The target is ribosomal protein L7Ae from Lachnospiraceae: MQNRTISMIGIAAKAGKVVSGEFSTEKAIKEFKAYLVIVAKDASDNTKKKFKNSTDFYKVKYVELFDKDELGRCIGKEFRASIAVTDENLANAILKTID

The starting binder is a nanobody: QVQLVESGGGLVQAGGSLRLSCTASGRPFSLEVTAWFRQAPGKEREFLATVLFDGGETYYMDSVKGRFTISRDKGKNTVYLQMDSLKPEDTAVYYCTAVKNSYVRFFYWGQGTQVTVSS

Predicted structure:
């Protein structure tokens, strides 16, 4: 399950359908381009609160999953506290691997 | 290193069918997730379908659901895309991608295969 989720996020990143970083993630949420936001479990409480509130308001799916190292590696980067998936079909595919 | 080779593209009449194959070769390896994408001229690359190699679960884009079927053969390290009821708007270069993860994640793309659907 965990490996499948990581691999699907990677596919989404290769497709150009992932943005990362606090600014880009929030921008995608507010512009209605985000269909799934993933925040690392070891992200700060402020970061988690910010994105949980933003995603609740804009009706975007929010999950806390992986640590910052794993999340960065999923998308070919070092450390990332947050990502947004910007394609609905890919977001749904990722969500199905989480349960 | 893993290499992906697509095959099965070609020219087909509207309403016809094609079966695309994508075979992975290389050292001992098991695919974890495979997917098909396509890119029509002047458009962005579009996700179509994926299959999870371990459990065989599939996911489809709505525009191809019911017409396209993704499947895999673990013994041959091969993923297939059966395309039925083809339309001219399905004309594109079709690409497969795969993730192999024994201990280190690798992402791989094929070179693509052209599918042309005549009206």

The target site is mostly helical, taking in the stretch from Asn3 to Ala15, along with Arg73, Cys74, Asn89, Leu90, Ala93 and Lys96, plus the loop residues Lys17 and Asp87. Residues are numbered sequentially along each chain, not by an antibody scheme. All structures and binding effects here are computed estimates, and none has been tested by experiment. Each mutant is compared with the parent sequence, the best design so far. At first this is the starting nanobody, which the modeling cannot place reliably on the target.

What does N101S/F107R, in the nanobody's CDR3, do to binding? This mutant is expected to be a weaker binder. It shortens a polar side chain and trades an aromatic ring for a positive charge. Neither mutant nor parent has a dependable pose, so contacts cannot explain the difference.

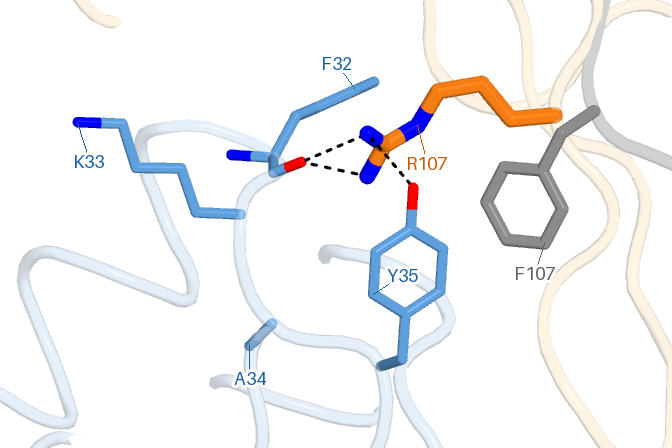
F107R near target Phe32, Lys33, Ala34 and Tyr35, with the old binder overlaid on the new pose; in close-ups the old side chain is gray, the new one orange and the target's residues blue. In every panel, a dashed line is a polar contact in that particular model; the description keeps to bonds found in a majority of the models.

How does A35D/Y59I compare? A weaker binder is expected. CDR1 gains a carboxylate in place of a methyl group, and CDR2 loses a ring and its hydroxyl. Placement remains uncertain, and the effects of the two changes cannot be separated.

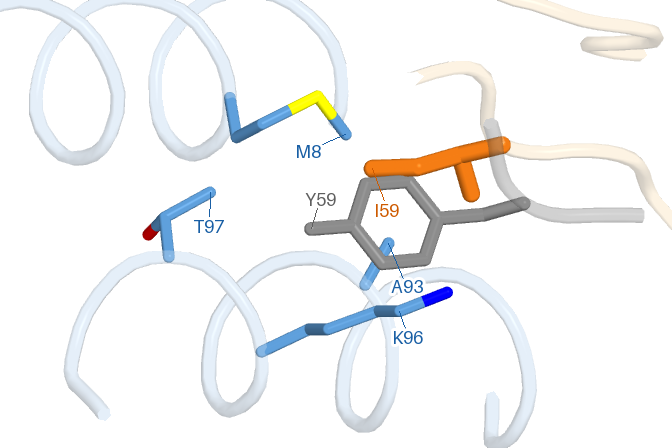
Y59I with target Met8, Ala93, Lys96 and Thr97.

What about A35W on its own? It is expected to make the nanobody a weaker binder. Tryptophan needs far more room than alanine, so crowding is possible, but there is no trustworthy pose in which to check.

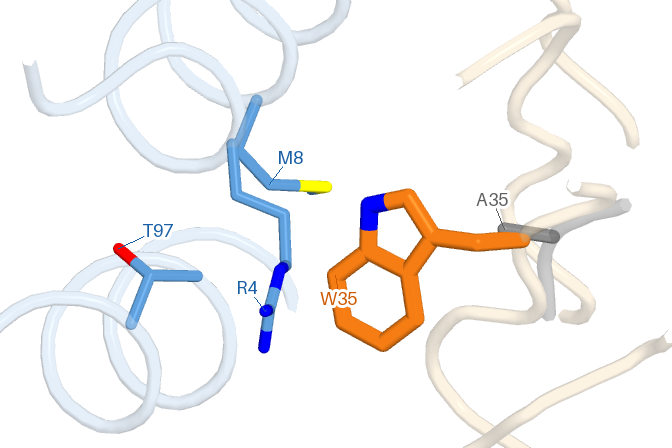
A35W with target Arg4, Met8 and Thr97, the old binder overlaid on the new pose.

What follows from V33L in CDR1 together with F107T in CDR3? V33L/F107T is expected to be a weaker binder. One hydrophobic side chain grows while another becomes small and polar. The nanobody still has no settled position, leaving the cause open.

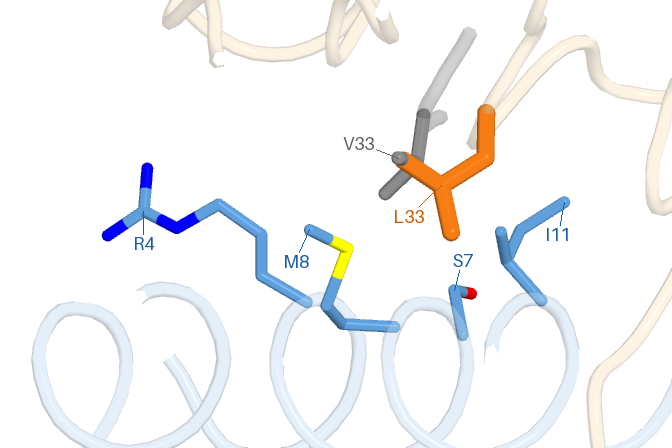
V33L with target Arg4, Ser7, Met8 and Ile11.

How does T50R/R105T fare, with an arginine added to CDR2 and another removed from CDR3? The expectation is a weaker binder. Net charge is preserved while its location shifts, but the modeled complex is too uncertain to tie this to any contact.

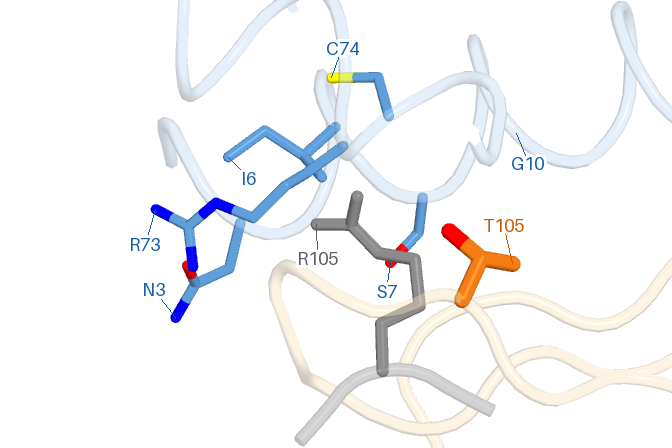
R105T with target Asn3, Ile6, Ser7, Gly10, Arg73 and Cys74.

What is the effect of V33R/L52F? This mutant is expected to be a weaker binder. It puts a long, charged side chain in CDR1 and an aromatic ring in CDR2. Without a reliable pose, neither change can be singled out.

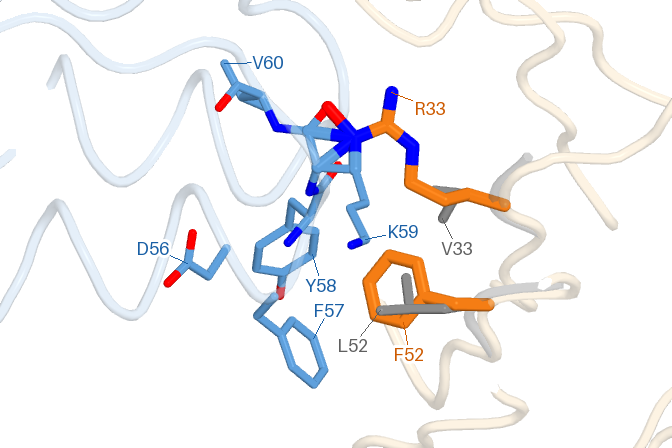
V33R/L52F with target Asp56, Phe57, Tyr58, Lys59 and Val60, the old binder overlaid on the new pose.

What happens when both side chains shrink in V33G/F107L? The mutant is expected to bind about as well as the parent sequence, which is retained. Contacts can now be read: Leu107 rests against the target's Lys14, whose long hydrocarbon stem can suit a nonpolar partner, while Gly33 has no consistent contact.

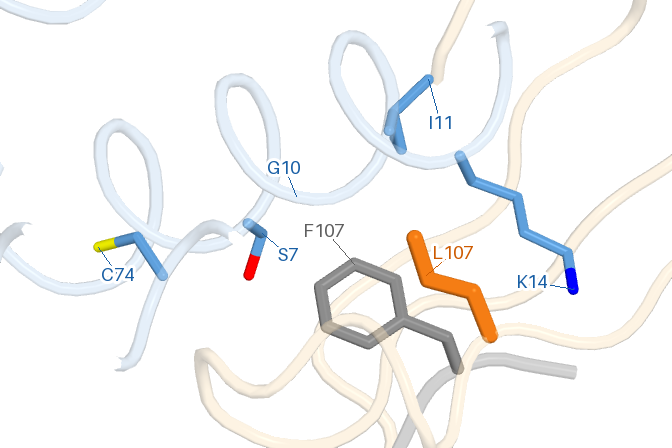
F107L with target Ser7, Gly10, Ile11, Lys14 and Cys74.

How does the single CDR3 change N101W affect binding? It is expected to give a stronger binder, and it becomes the parent sequence. Where the Asn101 design could not be placed reliably, Trp101 lies against the target's Asn3, Ile6 and Arg73. A broad indole ring can cover both a hydrophobic side chain and part of an arginine, which plausibly anchors the loop.

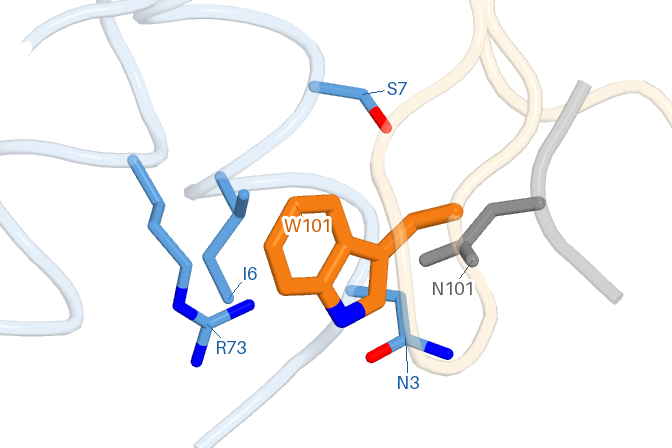
N101W with target Asn3, Ile6, Ser7 and Arg73.

With Trp101 in place, what does A35L/E57S do? A much weaker binder is expected. In the parent, Ala35 of CDR1 sits against the target's Ile11, and Glu57 of CDR2 only grazes target Lys96. The mutant loses its defined pose. Leucine may be too large beside Ile11, consistent with the results for aspartate and tryptophan at 35, though removing the charge at 57 could also matter.

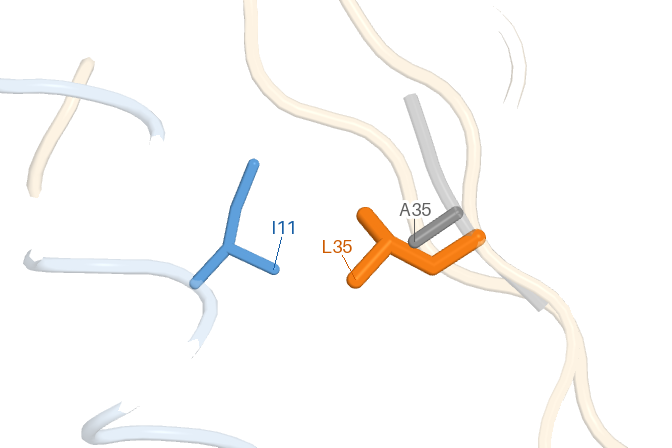
A35L with target Ile11.

How does Y59R/F107Y compare with the parent? It is expected to be a much weaker binder. The parent's Tyr59 contacts target Ala93, and its Phe107 covers target Gly10 and Lys14, whereas the mutant cannot be placed with confidence. Adding a charge at one packing position and a hydroxyl at the other may disfavor burial, but either could be responsible.

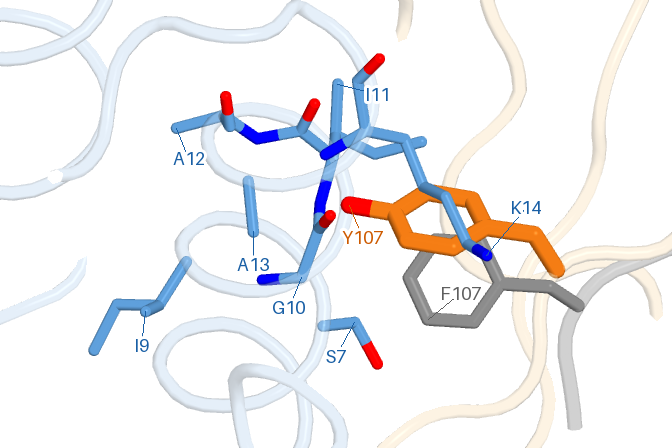
F107Y with target Ser7 and Ile9 through Lys14, the mutant overlaid on the earlier design's pose.

What comes of E57P/F107I? This pair is expected to yield a weaker binder. Pro57 loses the marginal contact with target Lys96, and Ile107 fails to keep phenylalanine's hold on Gly10 and Lys14, although the nanobody's Leu52 gains packing against target Thr97. A flat ring may fit over the helix at glycine better than a branched chain does, and proline may also constrain CDR2.

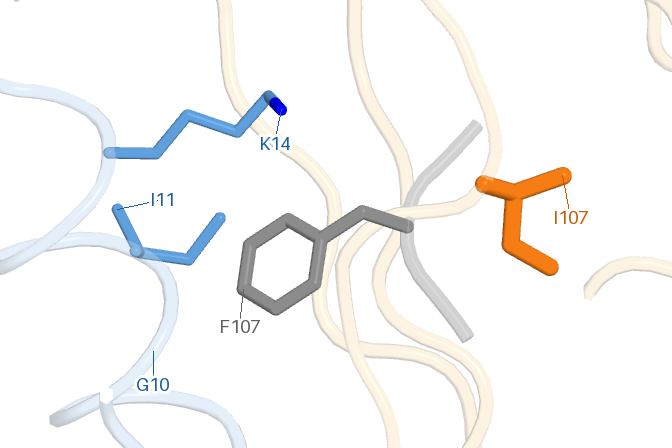
F107I with target Gly10, Ile11 and Lys14.

What does a larger ring in CDR3, Y103W, do? The mutant is expected to be a comparable binder, so the parent sequence stays. Both residues hydrogen-bond to target Arg73 through their backbone, which may explain why the ring's identity matters little. Packing gained between nanobody Leu52 and target Thr97 brings no clear predicted benefit.

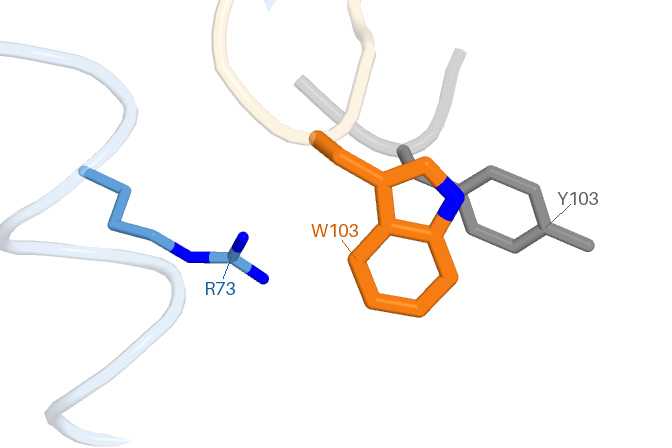
Y103W with target Arg73.

How does E32L in CDR1 affect this parent? It is expected to make a weaker binder. Glu32 packs against target Asn3 and hydrogen-bonds to Ser7, while Leu32 holds on to neither. The nanobody's Trp101 also loses contact with target Ile6, though Tyr103 gains packing on Arg73. Leucine's side chain cannot form the hydrogen bond, a likely cost in this setting.

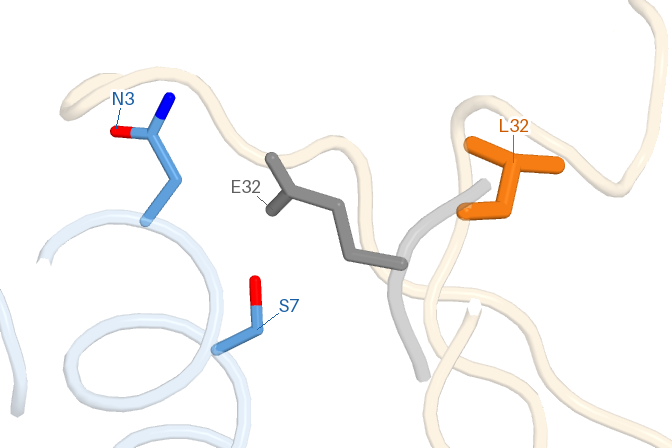
E32L with target Asn3 and Ser7.

What happens with L52F/R105L? A stronger binder is expected, and both changes are carried forward. In CDR2, Leu52 only skims the target's Arg4, Met8 and Thr97, whereas Phe52 packs against them. In CDR3, Arg105 makes slight contact with target Arg73, whereas Leu105 settles against Gly10 and Cys74. Fuller packing and removal of a positive charge near Arg73 may both help.

Elsewhere, the backbone of nanobody Asp54 gains a hydrogen bond to target Arg4, and Asp62 gains one to target Asn89, while Glu32 loses its bond to Ser7. L52F also appeared in a mutant predicted to be weaker, but alongside V33R and without Trp101.

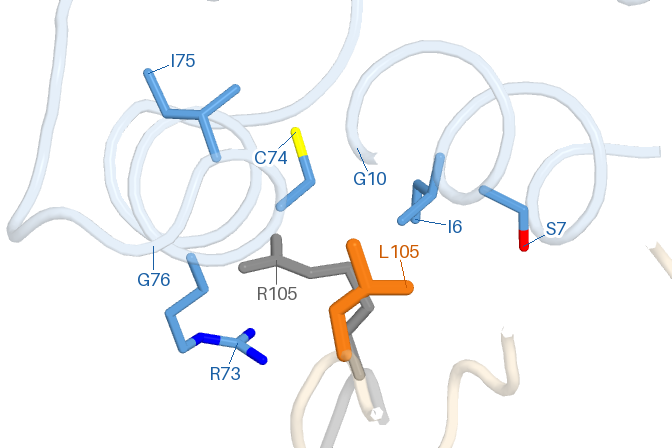
R105L with target Ile6, Ser7, Gly10 and Arg73 through Gly76.

What is the effect of V99I/F106R, both in CDR3? The mutant is expected to be a stronger binder and becomes the parent sequence. Val99 touches the target's Ser7 and Ile11, while Ile99 packs only on Ile11, a good hydrophobic match. Neither phenylalanine nor arginine at 106 makes a lasting target contact. These contacts do not readily explain the gain or show which change supplies it.

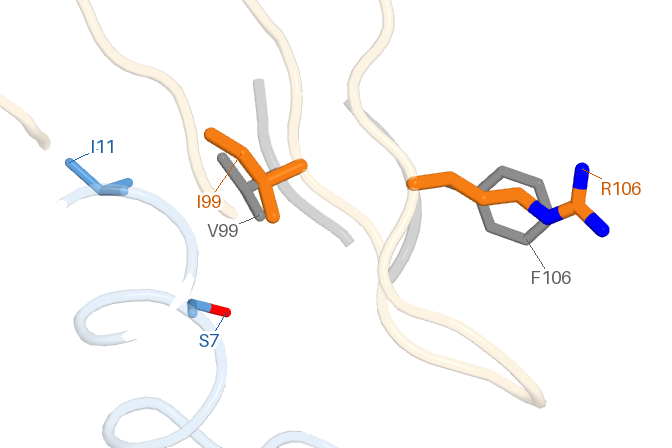
V99I/F106R with target Ser7 and Ile11.

How does E32L/V33A fare in this background? It is expected to be a stronger binder, and both changes are kept. Glu32 has no stable contact in this parent, and Leu32 now packs on target Asn3. Val33 presses against target Ser7, which the smaller Ala33 only brushes. Nanobody Asp54 gains packing and a salt bridge with target Arg4, and Asp62 gains packing on Asn89, while Thr50 loses contact with target Met8 and Leu105 with Gly10.

Why this differs from E32L alone is uncertain. Glu32 no longer has a hydrogen bond to lose, and alanine may let the neighboring loops settle differently.

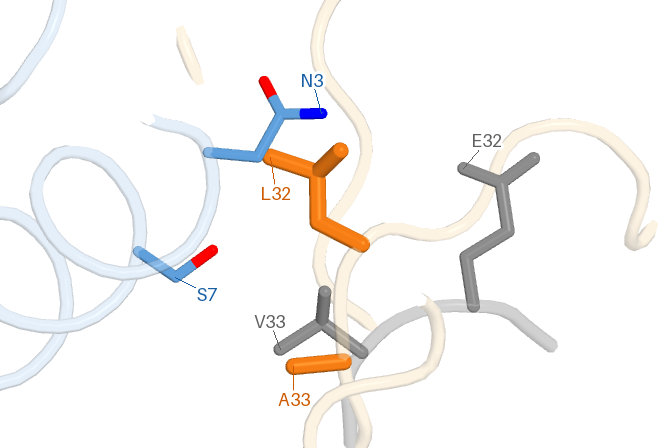
E32L/V33A with target Asn3 and Ser7, the old binder overlaid on the new pose.

This mutant is the best design overall. It carries E32L/V33A/L52F/V99I/N101W/R105L/F106R, has a confidently modeled interface, and is expected to be a much stronger binder than the starting nanobody: QVQLVESGGGLVQAGGSLRLSCTASGRPFSLLATAWFRQAPGKEREFLATVFFDGGETYYMDSVKGRFTISRDKGKNTVYLQMDSLKPEDTAVYYCTAIKWSYVLRFYWGQGTQVTVSS

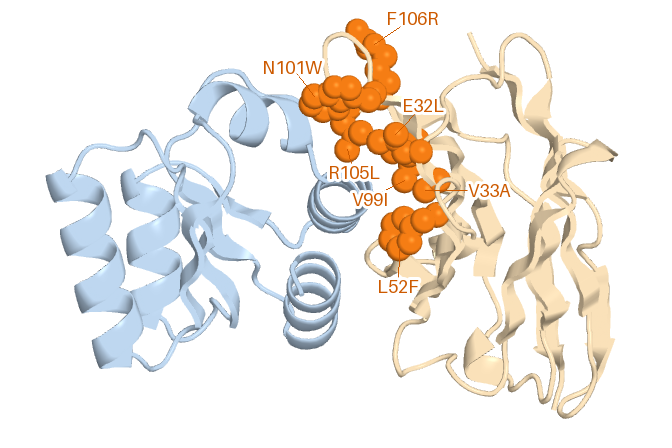
The whole final complex, with the target pale blue, the binder pale orange and the side chains that differ from the start as orange spheres.

For this target, the predictions favor aromatic and aliphatic side chains spread along its N-terminal helix. The clearest single gain is the nanobody's Trp101, against target Ile6 and Arg73. Nearby, Leu105 packs on target Ile6 and Cys74, and the backbones at 103 and 105 hydrogen-bond to Arg73. Phe52 covers target Arg4, Ser7 and Met8, and Leu32 meets Asn3. Target Ile11 is surrounded by the nanobody's Phe47, Thr50, Ile99 and Phe107, with Phe107 also covering Gly10 and Lys14. The framework adds nonpolar surface too: Phe37 and Trp109 lie on target Lys14, and Phe47 and Met61 on Leu90.

Around this core, the models favor acidic and hydrogen-bonding partners. Nanobody Asp54 and Glu57 form salt bridges with target Arg4, as Glu44 does with Lys17. Arg45 hydrogen-bonds to the backbone of target Lys14, and Tyr59 and Asp62 bond to Asn89.

The predictions argue against enlarging the nanobody's Ala35 or replacing Glu57, Tyr59 or Phe107, though most of that evidence comes from paired changes, and Leu107 is tolerated alongside Gly33. A larger ring at 103 offers no expected gain, and leucine at 32 is favored only in the later background, together with Ala33.